Changing an antibody Fv against Porphyromonas TonB

The target is TonB from Porphyromonas, an energy transducer that powers uptake across the bacterial outer membrane. The sequence used may cover only one domain.

Target sequence: MKKALFLGLGLCLLALPGLSPDAQGQQPSSHLQQEDQKIYEVVDTEPGFPGGMSAMMKYLAENIRYPEAAVKAGKQGRVMVSFVVEADGSISHAKVARGISADLNKEALRVVRAMPKWEPGRHQGKVVRTRYVLPVVYRLK

Starting Fv: VH: EVQLQESGPSLVKPSQTLSLTCSVTGVDITNPTLNWIRKFPGNKFEYMGYIFTKKVIFYNPSLKSRISFTRDTSKNQFYLKLNSVTTEDTATYYCAIERGFIWGAGTTVTVSS VL: DVVMTQSPVSLPVSLGDQASISCRSSQSLTSVFGSNYLHWFLQKPGQSPKLLIYKASNRLSGVPDRFSGSGSGTDFTFKISRVEAEDLGVYFCFQDLQEPKTFGGGTKLEIK

Co-folded model of the target and the binder:
Amino acid sequence: MKKALFLGLGLCLLALPGLSPDAQGQQPSSHLQQEDQKIYEVVDTEPGFPGGMSAMMKYLAENIRYPEAAVKAGKQGRVMVSFVVEADGSISHAKVARGISADLNKEALRVVRAMPKWEPGRHQGKVVRTRYVLPVVYRLK
Amino acid sequence: EVQLQESGPSLVKPSQTLSLTCSVTGVDITNPTLNWIRKFPGNKFEYMGYIFTKKVIFYNPSLKSRISFTRDTSKNQFYLKLNSVTTEDTATYYCAIERGFIWGAGTTVTVSS
Amino acid sequence: DVVMTQSPVSLPVSLGDQASISCRSSQSLTSVFGSNYLHWFLQKPGQSPKLLIYKASNRLSGVPDRFSGSGSGTDFTFKISRVEAEDLGVYFCFQDLQEPKTFGGGTKLEIK
Repeated sequence: MKKALFLGLGLCLLALPGLSPDAQGQQPSSHLQQEDQKIYEVVDTEPGFPGGMSAMMKYLAENIRYPEAAVKAGKQGRVMVSFVVEADGSISHAKVARGISADLNKEALRVVRAMPKWEPGRHQGKVVRTRYVLPVVYRLK
Repeated sequence: EVQLQESGPSLVKPSQTLSLTCSVTGVDITNPTLNWIRKFPGNKFEYMGYIFTKKVIFYNPSLKSRISFTRDTSKNQFYLKLNSVTTEDTATYYCAIERGFIWGAGTTVTVSS
Repeated sequence: DVVMTQSPVSLPVSLGDQASISCRSSQSLTSVFGSNYLHWFLQKPGQSPKLLIYKASNRLSGVPDRFSGSGSGTDFTFKISRVEAEDLGVYFCFQDLQEPKTFGGGTKLEIK
């Protein structure tokens, strides 16, 4: 029984229109770090939850909270959460790229923001900032 | 080229602690998940767990509190301790990275009186 | 734990034969997005395990095209279209959808 199961494949699938210039527009005025500020959409080695898919499935099963109002209203489906895995593995710029409802969207953001650091992406031998899209699945019995 | 090499004792007495070192070249161990796996006589593998950071660790429940993992990123090494060994712990021990897809050569440890 | 059952345990072949290995899991290894978290390794005598096939059907770069994998859910198959001497060893299926990660019992590919 796989209720509220959340599954992220490393879909650095990058067609989501939710890539936000304002996340980059908040950068300090320093020009010394412009190359380090690039967010990669496609990389040689995708970022990953520490321990892999099995570890991420366990995290989601243990940490998701299905909002009671959403259960009573019969709301289900996929919340698409876009975020950046930073070069140090921290998660930043988490936002809902495609939502279901305010309560499901809020919970999907919470569970993503609560994740441990990830294994960062690599491109051409370098650790890089990488966009990741995680489908957060809410399914009723 | 990424390479992993296990090192440690080949013989350990029952009730002692088994300590193994994995030395890694070709990649900085701060980036990938660092895994331990063992193979018993009879071709049976057991995934022992992984360490990523001091706070991000998984131990197979079958090993209870007997096992611990640590790492030293300045030496590019990570470590296994297995307490209170018995003859059932006789196995070939492997370290692995990249979520268990790249393995070392393995080191055989015999537990006997 | 997810139990992984391989068959056969031993597979004697002649060079040039087709080989087929089955792996069955006690739980589905298909994620909600359709990917199968079942992988195939070969361990030759005195060597470390080497990944051949990942996510049921994807050949790792450098693996000859005579190796293939298929299946989904709980039933998976690994095939060698024409066995060569370098293919001899023990083949393992491995799942990483559920903790703890688990292995099949192995299939020894050997010459008749």

The site includes the target's helical stretch from Met53 to Leu60, the Pro50–Gly52 loop leading into it, a second loop from Pro116 to Arg122, and strand residues Arg78, Leu134, Pro135 and Val137. Numbering runs sequentially along each chain, without an antibody scheme. Binder residues are marked heavy-chain or light-chain, and all others belong to TonB.

Every structure and effect described here comes from computed predictions, with nothing measured. Each design is built from and compared with the incumbent, the best design so far, which is initially the starting Fv.

1. Heavy-chain Tyr50, in CDR-H2, hydrogen-bonds to the backbone of Pro50 and lies against Pro50, Gly51 and Ala55. Is the Tyr50→Leu design predicted to be a stronger or weaker binder than the incumbent? Much weaker, and the change is dropped. The model finds no convincing way to dock it. Leucine has neither the hydroxyl nor the flat ring, and this shallow stretch of loop probably needs a broad aromatic face.

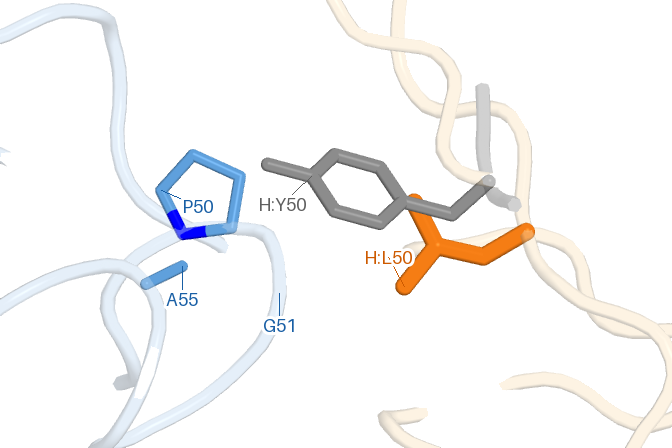
Heavy-chain Tyr50→Leu beside Pro50, Gly51 and Ala55, with the old side chain gray, the new one orange and the target's residues blue. Here and below, any dashes link polar atoms that lie close in one sampled model; the description keeps to bonds found in a majority of the models.

2. Heavy-chain Phe52, also in CDR-H2, touches Pro50, Lys117, Trp118 and Glu119. Can the Phe52→Thr design out-bind the incumbent in the prediction? No, it falls far short, and no reliable complex emerges. The phenyl ring spans both target loops, and a small, partly polar threonine is probably unable to bridge them.

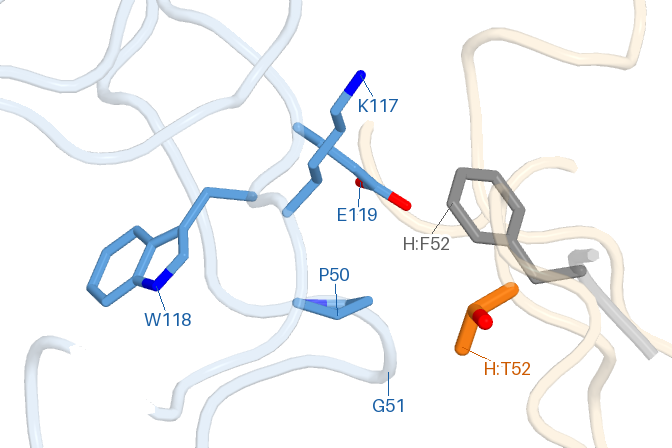
Heavy-chain Phe52→Thr with the target's Pro50, Lys117, Trp118 and Glu119.

3. Heavy-chain Thr33, in CDR-H1, hydrogen-bonds to Glu119 through both backbone and side chain. What happens to predicted affinity when Thr33→Arg is introduced? It falls sharply, and the binding arrangement becomes uncertain. Arginine might seem a natural partner for glutamate, but threonine already sits close against it, and a long side chain likely has no room there.

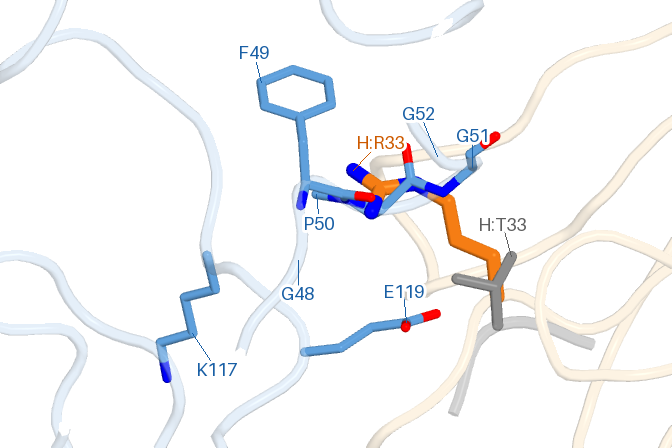
Heavy-chain Thr33→Arg overlaid on the earlier design's pose, near Pro50, Gly51 and Glu119.

4. Light-chain Asp96, in CDR-L3, shares a backbone-to-backbone hydrogen bond with Ser54. Were the binder to carry Asp96→Tyr, how would it fare? Likely far worse than the incumbent, with no dependable placement on the target. A backbone bond could in principle survive a new side chain, so the ring may be crowding the start of the helix.

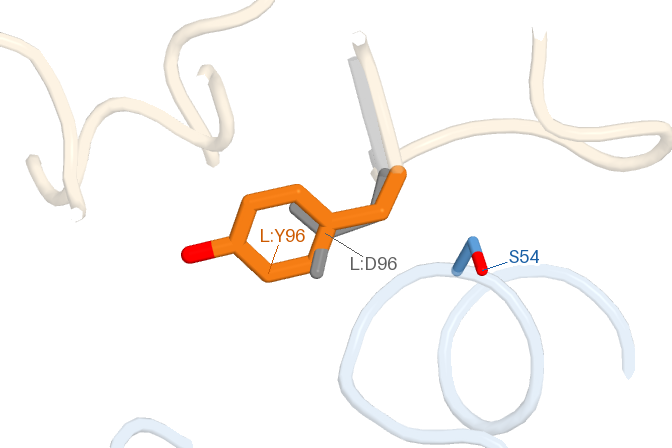
Light-chain Asp96→Tyr overlaid on the earlier design's pose, beside Ser54.

5. Heavy-chain Arg99, in CDR-H3, touches Gly52 and forms a salt bridge with Glu119. In CDR-L1, light-chain Phe33 rests on Pro135, while light-chain Ser35 has no lasting contact. Does heavy-chain Arg99→Ser + light-chain Phe33→Asp + light-chain Ser35→Asn make a stronger or weaker predicted binder? Much weaker, and the model cannot settle on a complex. Losing the salt bridge and putting a charge against proline are both plausible costs, but the three changes cannot be judged separately.

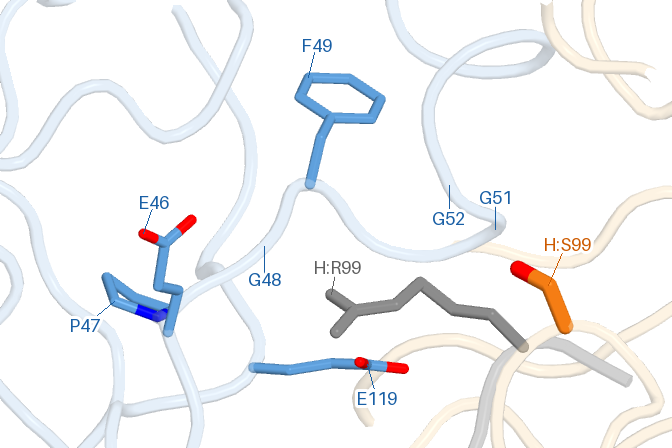
Heavy-chain Arg99→Ser overlaid on the earlier design's pose, near Gly52 and Glu119.

6. Light-chain Glu99, in CDR-L3, hydrogen-bonds to Ser54 and lies along Ser54, Ala55 and Lys58. Can the Glu99→Leu design out-bind the incumbent in the model? Yes, by a wide margin, and it becomes the incumbent. Leucine covers the same residues without the hydrogen bond. The Fv shifts, so that light-chain Val32 reaches Val137 and the light-chain Asp96 side chain bonds to Ser54. This face of the helix seems to prefer a nonpolar cover to a carboxylate, which is costly to strip of water.

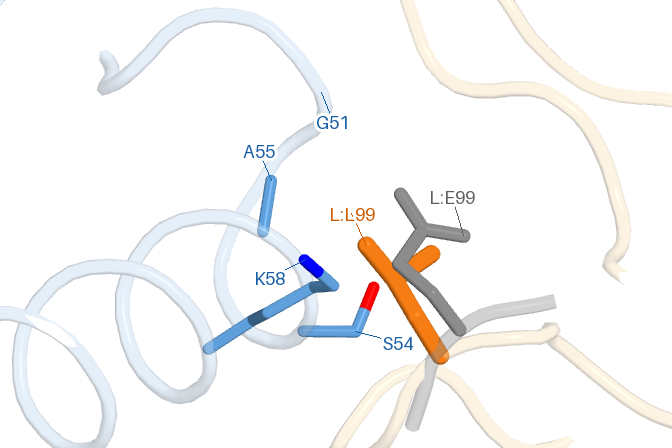
Light-chain Glu99→Leu with the target's Ser54, Ala55 and Lys58.

7. Heavy-chain Glu98, in CDR-H3, sits against the target's Glu119. What happens to modelled affinity with Glu98→Gln? It drops steeply, and no trustworthy docking remains. Removing one of two neighbouring negative charges ought to help, so this contact does not explain the result. The glutamate may have a role in shaping its own loop.

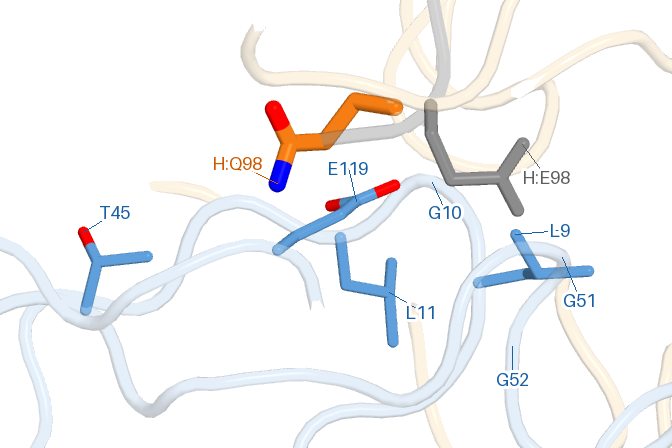
Heavy-chain Glu98→Gln overlaid on the earlier design's pose, near Gly51, Gly52 and Glu119.

8. Light-chain Lys101, in CDR-L3, donates a hydrogen bond to the backbone of Gly51. How would a binder carrying Lys101→Gln fare? Likely far worse than the incumbent, as the model no longer places it with any certainty. Glutamine can also donate hydrogen bonds, but it is shorter and uncharged, so reaching and holding this carbonyl may take lysine's length or charge.

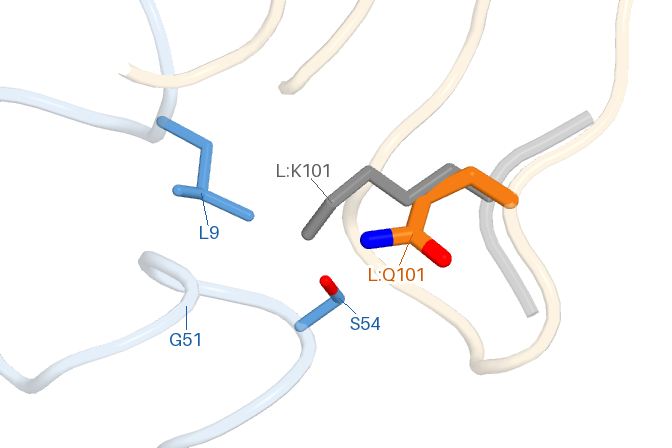
Light-chain Lys101→Gln overlaid on the earlier design's pose, near Gly51 and Ser54.

9. Heavy-chain Tyr50 now lies against Pro50, Gly51 and Ala55, heavy-chain Phe58 grazes Lys58, and light-chain Leu97 touches Met53. Is heavy-chain Tyr50→Trp + heavy-chain Phe58→Ser + light-chain Leu97→Phe expected to bind more strongly or more weakly than the incumbent? More weakly. Tryptophan keeps tyrosine's partners, serine makes no steady contact, and phenylalanine adds Met57. The Fv moves, and its gains include a salt bridge from light-chain Lys55 to Glu46. However, heavy-chain Phe52 loses Glu119, light-chain Val32 loses Val137 and light-chain Phe33 loses Met53. Those losses may outweigh the gains, though no single change can be blamed.

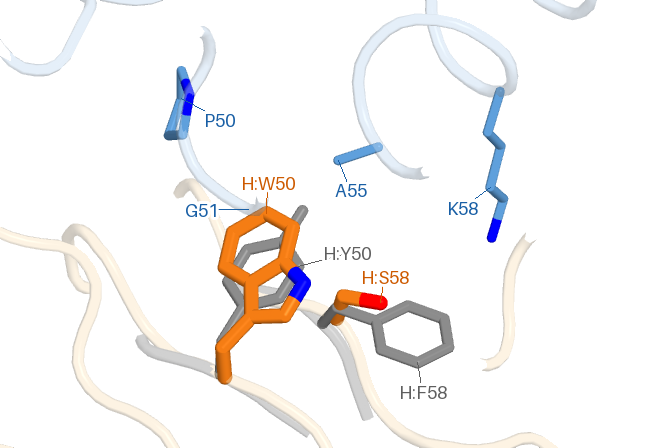
Heavy-chain Tyr50→Trp + Phe58→Ser with the target's Pro50, Gly51, Ala55 and Lys58.

10. Heavy-chain Thr33 hydrogen-bonds to Glu119 and the Gly51 backbone, and light-chain Lys101 also bonds to Gly51. Heavy-chain Arg99 now only brushes Thr45, Glu46, Glu119 and Pro120. Can heavy-chain Thr33→His + heavy-chain Arg99→Tyr + light-chain Lys101→Ser out-bind the incumbent in the prediction? No, it falls far short and yields no credible complex. Both side chains that hold Gly51 are replaced at once, a likely cause since each position has already suffered from a single change.

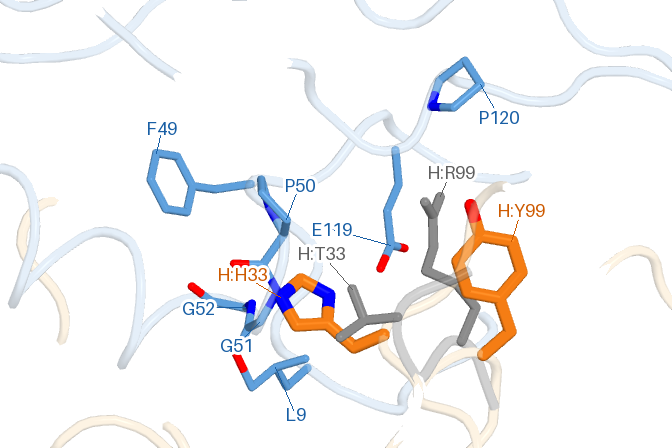
Heavy-chain Arg99→Tyr + Thr33→His overlaid on the earlier design's pose, near Gly51, Glu119 and Pro120.

11. Light-chain Phe33 touches Met53, Leu134 and Pro135, between the helix and a strand. What happens to predicted affinity when Phe33→Trp is introduced? It rises, and this design becomes the incumbent. Tryptophan keeps those partners, adds Met56, Met57 and Leu60, and hydrogen-bonds to the Pro135 backbone. As the Fv adjusts, light-chain Asp96 gains a bond to the Ser54 backbone. The larger ring appears to fill this hydrophobic hollow more completely, with its NH serving as a polar anchor.

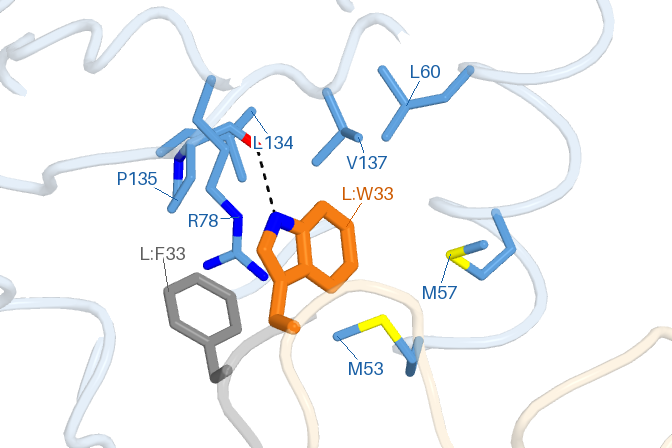
Light-chain Phe33→Trp among the target's Met53, Met57, Leu60, Leu134 and Pro135.

12. Light-chain Leu99 currently covers Ser54 and Ala55. Were the binder to carry Leu99→Glu, restoring the starting residue, how would it fare? Likely far worse than the incumbent, so leucine stays. The Fv shifts, and glutamate lies along Ser54, Ala55 and Lys58 without a hydrogen bond or salt bridge. Even with a lysine nearby, its charge seems to go uncompensated, in agreement with design 6.

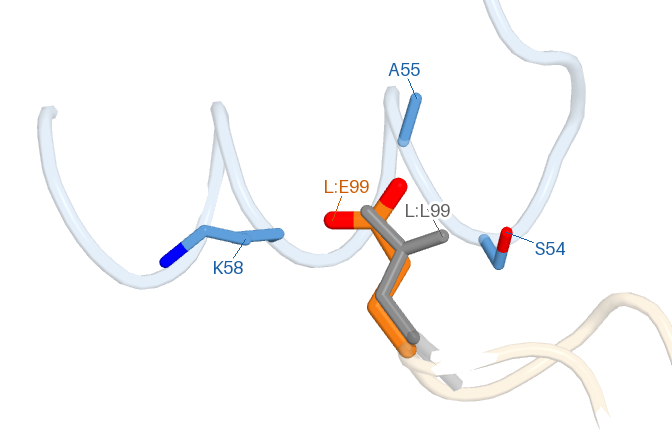
Light-chain Leu99→Glu with the target's Ser54, Ala55 and Lys58.

13. Light-chain Leu97, in CDR-L3, now makes only glancing contact with Met53, Ser54 and Met57. Is the Leu97→Lys design a stronger or weaker binder than the incumbent in the model? Much weaker. Lysine skims the same residues and heavy-chain Tyr50 gains contact with Pro50, so the contacts offer little explanation. A charge beside two methionines may be unfavorable even at the rim of the interface.

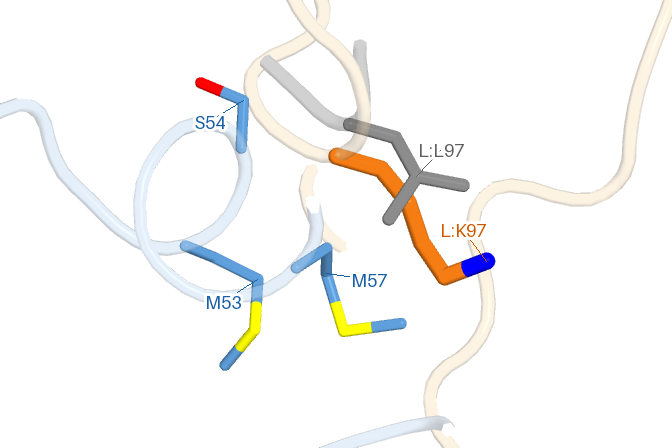
Light-chain Leu97→Lys with the target's Met53, Ser54 and Met57.

14. Heavy-chain Pro32, in CDR-H1, just reaches Glu119, while heavy-chain Phe101 and light-chain Ser35 have no steady target contact. Can heavy-chain Pro32→Lys + heavy-chain Phe101→Glu + light-chain Ser35→Gly out-bind the incumbent in the prediction? Yes, it can, and all three changes are carried forward. The new glutamate and glycine stay clear of the target, and the lysine sits near the like-charged Arg122. The Fv shifts: heavy-chain Tyr50 gains Pro50, heavy-chain Phe52 loses Trp118, and heavy-chain Glu98 nears the like-charged Glu119. These contacts do not account for the gain. Altered loop shape might, but no one change can take the credit.

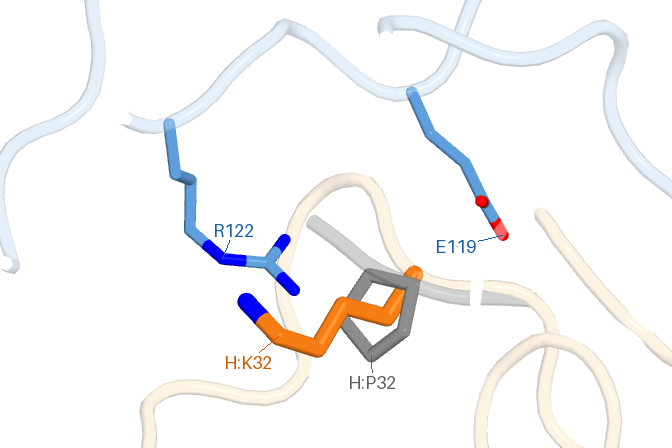
Heavy-chain Pro32→Lys with the target's Glu119 and Arg122.

15. Heavy-chain Phe52 touches Pro50, Lys117 and Glu119, light-chain Tyr37 rests on Met53, and light-chain Leu99 covers Ser54, Ala55 and Lys58. What happens to expected affinity with heavy-chain Phe52→Asn + light-chain Tyr37→Arg + light-chain Leu99→Pro? It falls heavily, leaving no well-defined complex. Two aromatic contacts give way to polar side chains, and proline may distort CDR-L3. Any of these could be responsible, and design 2 suggests that losing the phenylalanine could be enough.

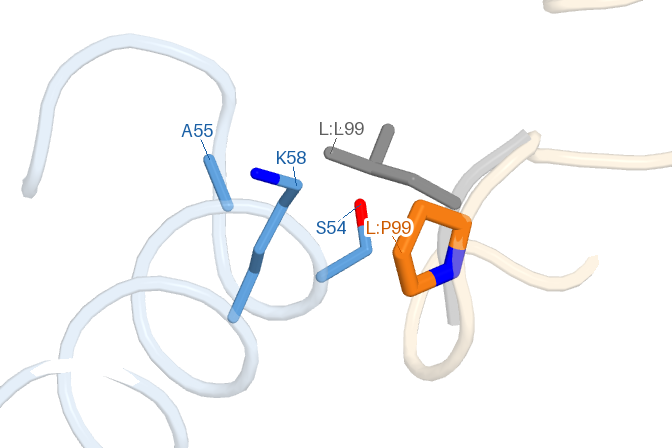
Light-chain Leu99→Pro overlaid on the earlier design's pose, near Ser54, Ala55 and Lys58.

16. The light-chain Asp96 side chain now hydrogen-bonds to the backbones of Met53 and Ser54 and to the Ser54 hydroxyl, alongside its backbone-to-backbone bond with Ser54. How would a binder carrying Asp96→Phe fare? Likely far worse than the incumbent. The Fv moves, the bonds disappear, and the ring only skims Met53 and Ser54. Aspartate suits the exposed NH groups at the start of a helix, whereas a phenyl ring cannot cap them and probably gets in the way.

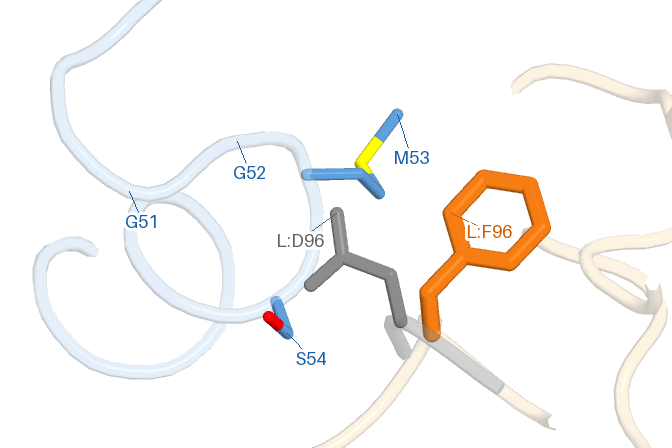
Light-chain Asp96→Phe with the target's Gly52, Met53 and Ser54.

17. The same light-chain Asp96 holds Met53 and Ser54 through side-chain and backbone bonds. Is the Asp96→Gly design predicted to be stronger or weaker than the incumbent? Weaker, though by less than the phenylalanine design. The Fv shifts and heavy-chain Phe58 meets Lys58. Glycine keeps the backbone bond to Ser54 but loses the side-chain bonds. Losing the helix cap appears costly, and adding bulk costlier still.

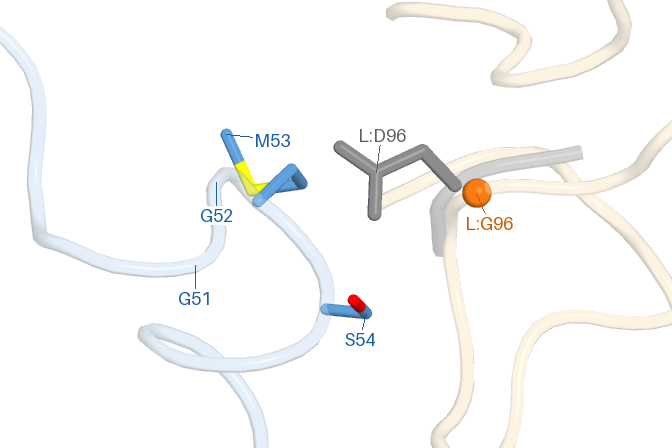
Light-chain Asp96→Gly with the target's Gly52, Met53 and Ser54.

The best design overall is design 14, which has a confidently modelled interface and is predicted to bind far better than the starting Fv. It carries heavy-chain Pro32→Lys + Phe101→Glu and light-chain Phe33→Trp + Ser35→Gly + Glu99→Leu.

Final Fv: VH: EVQLQESGPSLVKPSQTLSLTCSVTGVDITNKTLNWIRKFPGNKFEYMGYIFTKKVIFYNPSLKSRISFTRDTSKNQFYLKLNSVTTEDTATYYCAIERGEIWGAGTTVTVSS VL: DVVMTQSPVSLPVSLGDQASISCRSSQSLTSVWGGNYLHWFLQKPGQSPKLLIYKASNRLSGVPDRFSGSGSGTDFTFKISRVEAEDLGVYFCFQDLQLPKTFGGGTKLEIK

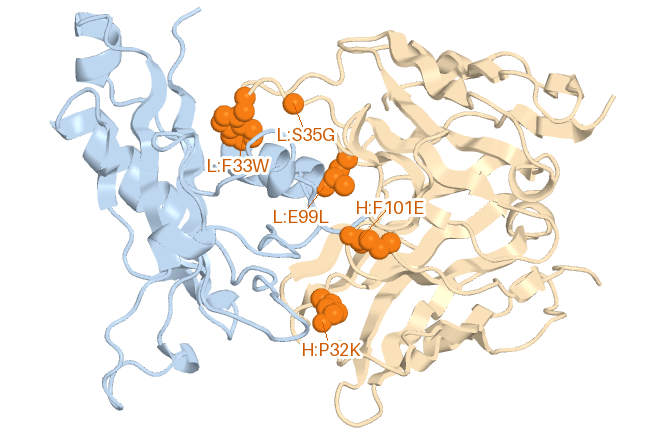
The whole final complex, with the target pale blue, the binder pale orange and the side chains that differ from the start as orange spheres.

On this site, the predictions favor nonpolar cover along the helix. That means a large aromatic, light-chain Trp33, in the hollow between Met53 and Pro135, and an aliphatic side chain, light-chain Leu99, over Ser54 and Ala55. Around Pro50 they favor the rings of heavy-chain Tyr50 and Phe52.

The favored polar contacts are closely fitted. Light-chain Asp96 caps the helix at Met53 and Ser54, light-chain Lys101 reaches the Gly51 backbone, and the compact heavy-chain Thr33 links Gly51 to Glu119. Heavy-chain Glu98, which forms a salt bridge with Arg122 in the final model, is best left acidic.

The predictions argue against bulk at heavy-chain 33 or light-chain 96, smaller side chains at heavy-chain 50 or 52, lysine at light-chain 97 and glutamate at light-chain 99. A nearby opposite charge on TonB is not reason enough to add a charged side chain.